# Fitting an antibody to a WxcM-like domain

The surface this antibody covers is built mostly from beta strands, with aromatic side chains lying among charged and polar ones. It belongs to a WxcM-like C-terminal domain from Bacteroidota.

Target sequence: MISIIPVEKAGEDERGSTHFFENDRTGQFIVAYRKQGSASGRHYHKGLSANKNPEKIILMQGEVTLNWFNVQGEEKGTEKIKAPALIAIEPYAWHEVIAETDIMILELNSFEDGNMDTFRV

Starting antibody Fv: VH: QVQLVQSGAEVKKPGASVKVSCKASGYTGIDVSAHWVRQAPGQGLEWMGRILPNVDFTKYAPRLQDRVTMTRDTSTSTVYMELSSLRSEDTAVYYCARLFEKDGIYNLYWGQGTTVTVSS VL: DVVMTQSPLSLPVTLGQPASISCKSSQSLLDNDGKSQLNWFQQRPGQSPRRLIYEALFRASGVPDRFSGSGSGTDFTLKISRVEAEDVGVYYCMQEFLIPETFGQGTRLEIK

HC and LC mark the antibody's heavy and light chains, and residues without either label belong to the target. Numbering is sequential along each chain. All structures here are computed, and every outcome comes from comparing predicted interfaces, with nothing measured.

## The heavy-chain loop CDR-H2 and the light-chain contacts

The first step pairs HC V55T with LC E101A. HC Val55 rests against the target's Asn67, Lys76 and Gly77, while LC Glu101 forms a salt bridge with Arg42. Once these mutations are made, the predicted interaction is severely undermined relative to the start. The model cannot place the variant reliably. Added polarity, the missing charge or both could be responsible.

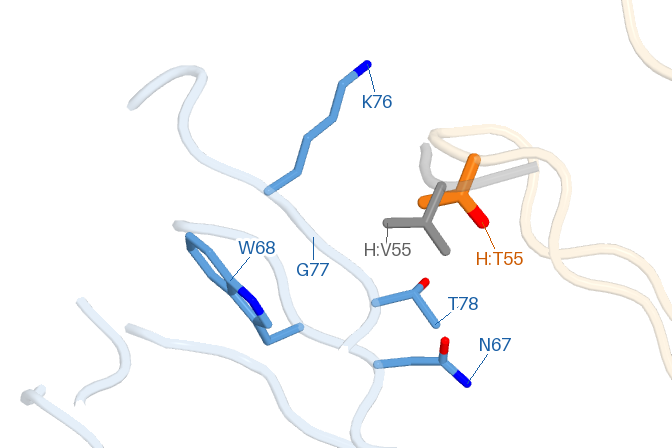
HC V55T near target Asn67, Lys76 and Gly77, overlaid on the earlier pose, with the old side chain gray, the new one orange and target residues blue. The close-ups each come from a single predicted structure, whose polar contacts are dashed; the text follows the consensus of the predictions, so the two can differ.

Next comes HC R50G, again from the starting design. The arginine pairs with Glu96 but also lies near the similarly charged Arg42. Per the model, binding moves sharply downward. No dependable pose emerges, though the lost salt bridge and bulk plausibly outweigh any relief from repulsion.

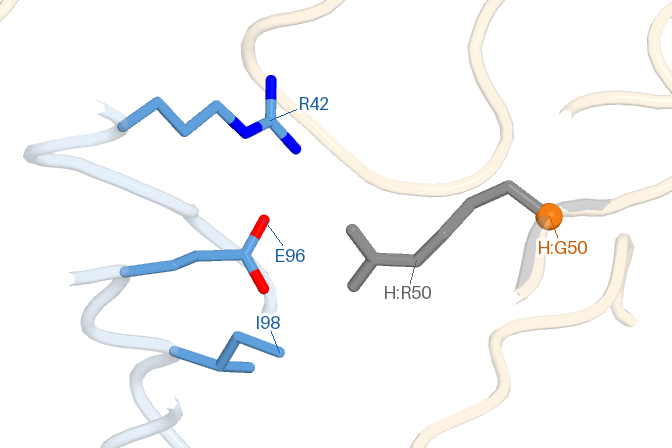
HC R50G on the earlier pose, with target Arg42, Glu96 and Ile98.

LC D33Y changes a CDR-L1 aspartate that only grazes His43. For this mutation, the model expects binding to fall. The variant's placement is uncertain, and so faint an original contact does not explain the loss.

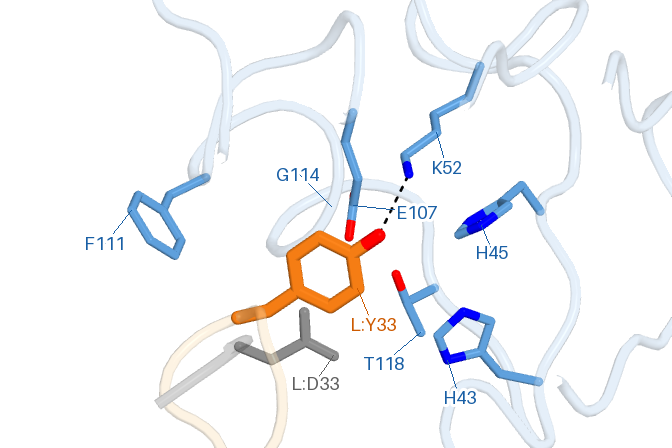
LC D33Y among target residues including His43, Phe111 and Thr118.

HC F57P replaces a ring lying across Thr65, Asn67, Thr78 and Ile98. Against the target, this variant is predicted to perform far worse than the start, which remains the best design so far. There is no trustworthy pose to inspect, but proline may distort CDR-H2 by restricting its backbone.

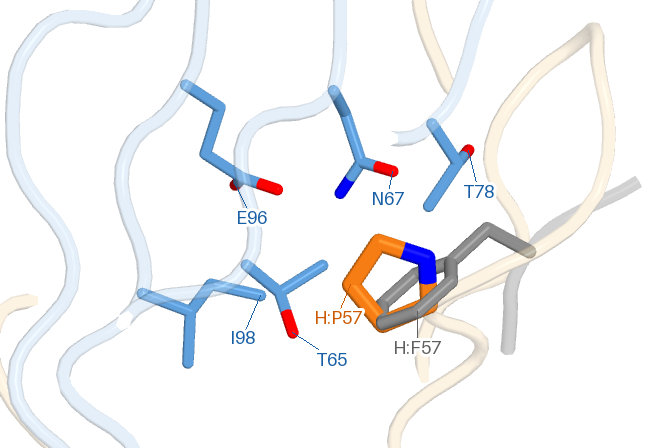
HC F57P on the earlier pose, beside target Thr65, Asn67, Thr78 and Ile98.

## Around the target's Asn67, Tyr44 and Gly37

The next step combines HC F57N, at that same phenylalanine, with HC E101L in CDR-H3, where the glutamate hydrogen-bonds to Tyr44. Compared with the start, the pair produces much tighter predicted binding and becomes the best design so far.

HC Asn57 sits against Asn67 and hydrogen-bonds to it, while HC Leu101 meets Val71. The light chain adjusts too: among other shifts, LC Phe97 settles against Arg34 and LC Gln27 loses its hydrogen bond to Lys35. Matching amide with amide and hydrocarbon with hydrocarbon probably helps, but neither mutation can be credited alone.

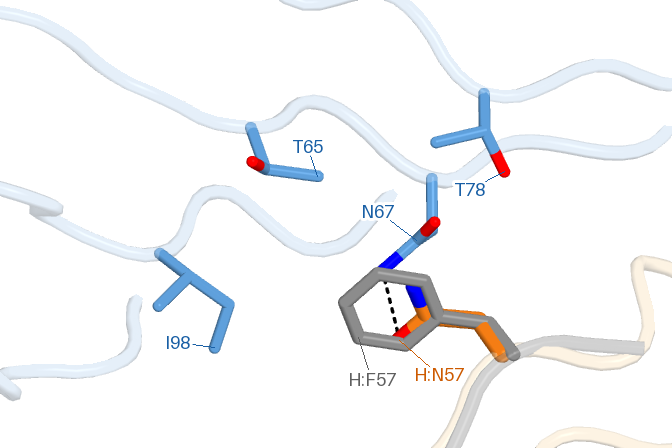
HC F57N with target Thr65, Asn67, Thr78 and Ile98.

On this new background, LC I99V shortens a CDR-L3 residue that touches Ile98 and shares a backbone hydrogen bond with Gly37. Taken on its own, the mutation appears to disfavor binding in the model. Valine only brushes Gly37 and no longer reaches Ile98, suggesting that isoleucine's extra carbon helps seat the loop.

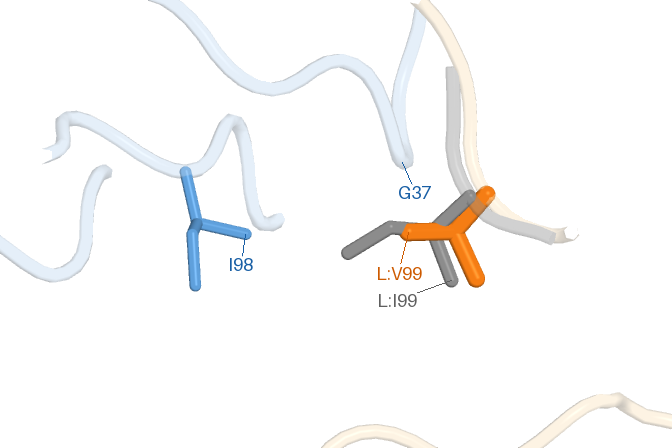
LC I99V beside target Gly37 and Ile98.

HC L52Y alters a leucine nestled against Asn67 and Trp94. Once it is made, the modelled interaction is greatly weakened relative to the best design so far. The complex has no reliable pose, perhaps because the larger, rigid ring does not fit the leucine's space.

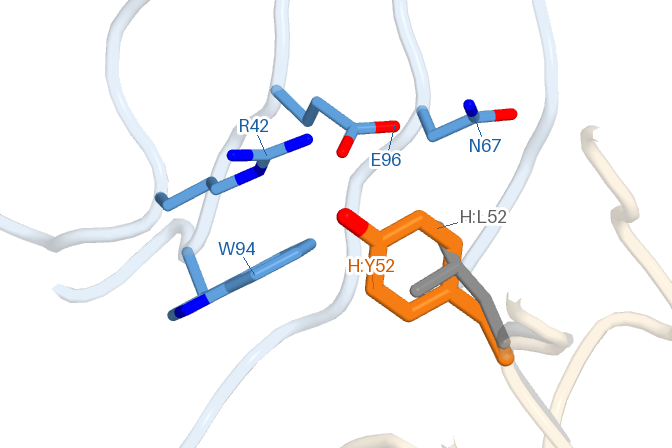
HC L52Y on the earlier pose, with target Arg42, Asn67, Trp94 and Glu96.

HC G104W and LC I99Y come together. HC Gly104 lies just within reach of Tyr44, and LC Ile99 contacts Gly37 and Ile98. Per the model, binding moves steeply downward. The new contacts cannot be read with confidence. Either aromatic could crowd the interface, and this step does not separate their effects.

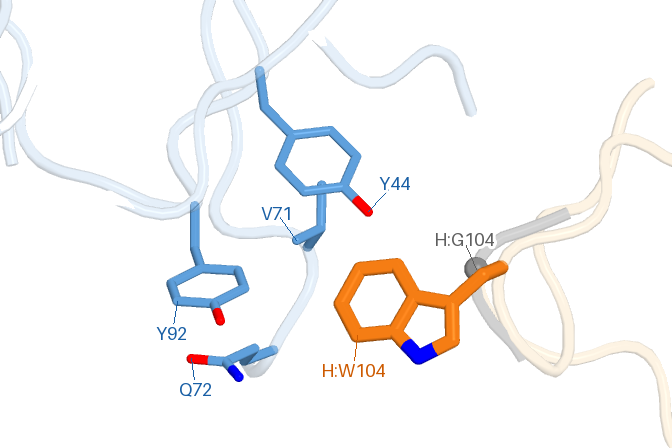
HC G104W near target Tyr44, Val71, Gln72 and Tyr92.

## The strands carrying the target's Phe69 and Gly77

HC V55N revisits the valine, which in the best design so far leans on Asn67 and Gly77. For this mutation, the model expects binding to fall a long way, and it offers no convincing pose. A preference for a compact nonpolar side chain would fit both this result and the earlier threonine variant, although that one carried a second mutation.

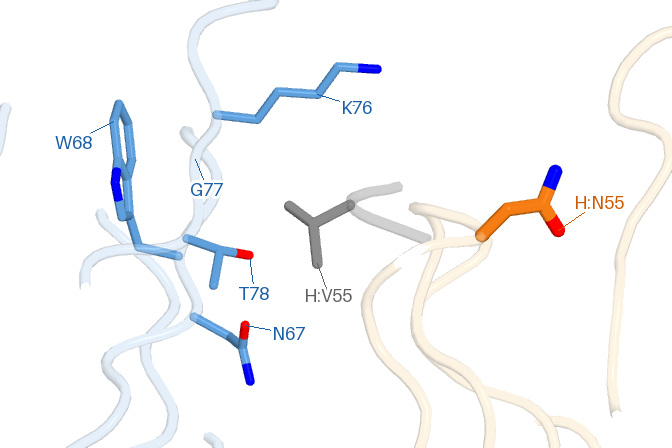
HC V55N on the earlier pose, near target Asn67, Lys76 and Gly77.

HC I30T changes a CDR-H1 isoleucine that covers Phe69 and Val71. The variant is predicted to perform far worse than the best design so far. Its position on the target is unresolved, but the smaller, more polar threonine is probably a poor partner for this hydrophobic patch.

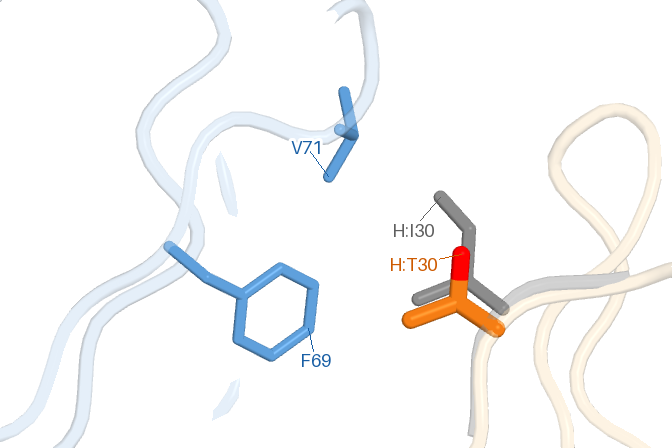
HC I30T with target Phe69 and Val71.

## Where CDR-H3 and CDR-H2 meet the target

HC G104D puts an acid in place of the glycine that skims Tyr44. Compared with the best design so far, it produces tighter predicted binding and is carried forward. HC Asp104 hydrogen-bonds to Tyr44 and forms a salt bridge with Lys46, and HC Leu101 also touches Tyr44 in this variant. The likely benefit is a short, negative side chain reaching polar partners that glycine cannot.

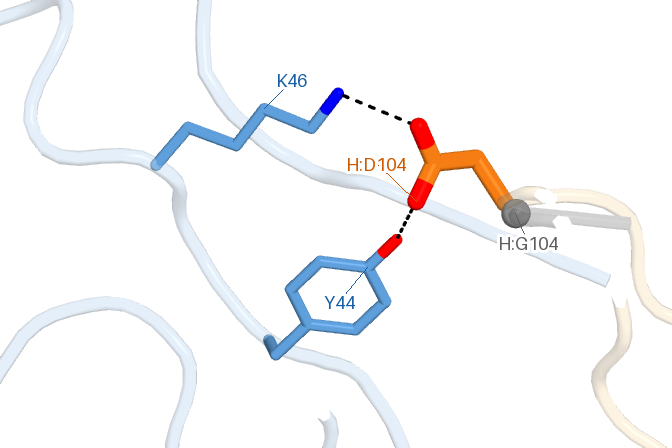
HC G104D with target Tyr44 and Lys46.

HC N57K exchanges the asparagine that hydrogen-bonds to Asn67. Taken on its own, it appears to disfavor modelled binding, so asparagine stays. Lysine lies along Asn67 and Thr78 without making that bond, which suggests that a well-placed polar partner matters more here than reach.

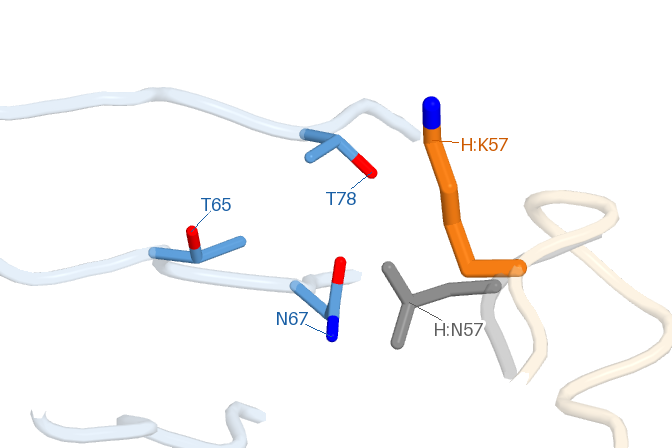
HC N57K beside target Thr65, Asn67 and Thr78.

HC N54L changes a residue that rests on Phe69 and hydrogen-bonds through its backbone to Lys76. Once the mutation is made, the predicted interaction is strengthened, giving a new best design so far. Leucine keeps the same partners, so contacts alone do not explain the gain. A nonpolar side chain may simply suit the phenylalanine ring better than an amide does.

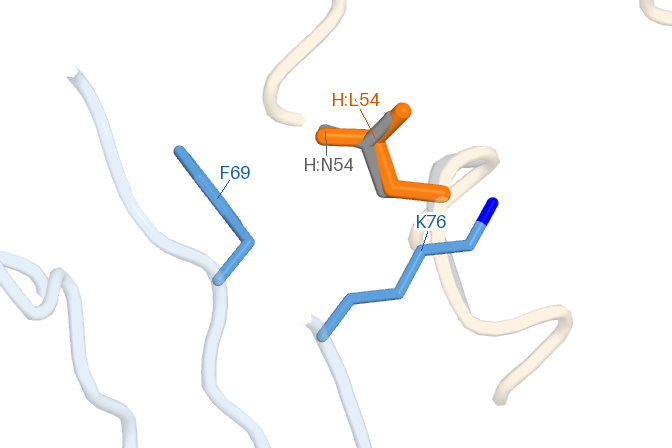
HC N54L with target Phe69 and Lys76.

HC Y106F removes a hydroxyl. The tyrosine sits among Tyr44, Trp94, Phe119, Arg120 and Val121, hydrogen-bonding to Trp94 and the backbone of Phe119. Per the model, binding moves neither clearly up nor down, and tyrosine is retained. Phenylalanine keeps the packing without those bonds, while LC Asp31 gains a salt bridge with Arg34 and LC Gln37 a hydrogen bond to the Ala39 backbone. The ring may do most of the work, or the light chain may be compensating.

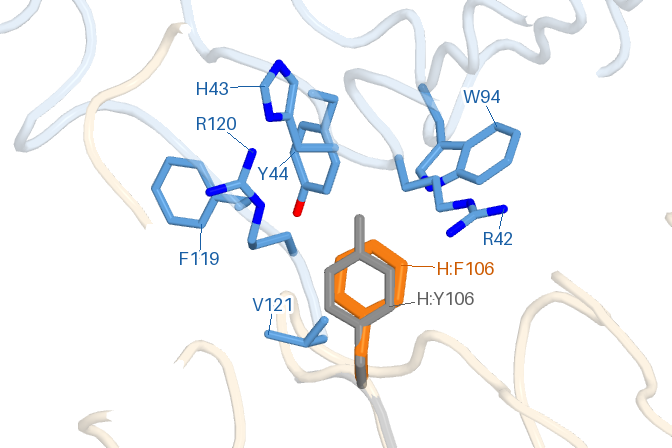
HC Y106F among target Tyr44, Trp94, Phe119, Arg120 and Val121.

## The whole interface

The best design overall carries HC N54L, F57N, E101L and G104D with an unchanged light chain, and is predicted to bind far better than the start.

Final sequence: VH: QVQLVQSGAEVKKPGASVKVSCKASGYTGIDVSAHWVRQAPGQGLEWMGRILPLVDNTKYAPRLQDRVTMTRDTSTSTVYMELSSLRSEDTAVYYCARLFLKDDIYNLYWGQGTTVTVSS VL: DVVMTQSPLSLPVTLGQPASISCKSSQSLLDNDGKSQLNWFQQRPGQSPRRLIYEALFRASGVPDRFSGSGSGTDFTLKISRVEAEDVGVYYCMQEFLIPETFGQGTRLEIK

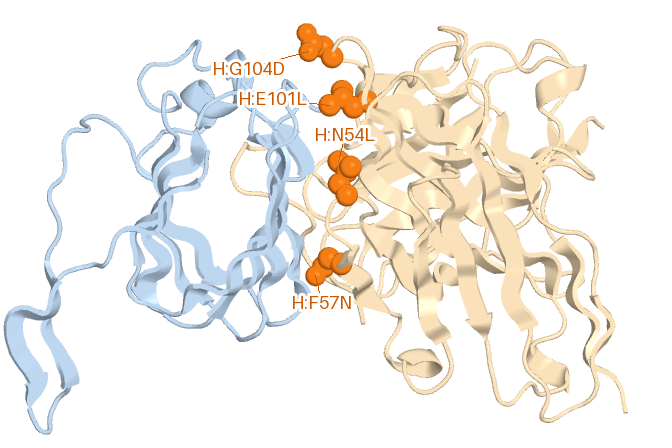
The final complex, with the target pale blue, the antibody pale orange and side chains that differ from the start as orange spheres.

The predictions favor aliphatic side chains at HC 30, 52, 54 and 55, covering the target around Phe69, Val71, Gly77 and Trp94. HC Leu101 fits that pattern, though it is never tested alone. At HC 106, either tyrosine or phenylalanine serves.

Around this patch, they favor matched polar partners: HC Arg50 for Glu96, HC Asn57 for Asn67, and HC Asp104 for Tyr44 and Lys46. On the light chain, the preferred design keeps LC Ile99 against Gly37 and Ile98, LC Glu101 paired with Arg42, and LC Asp33, which pairs with Arg120 in the final model.

The same predictions argue against polar replacements at HC 30 and 55, tyrosine at HC 52 or LC 33, proline or lysine at HC 57, and trimming HC Arg50 or LC Ile99.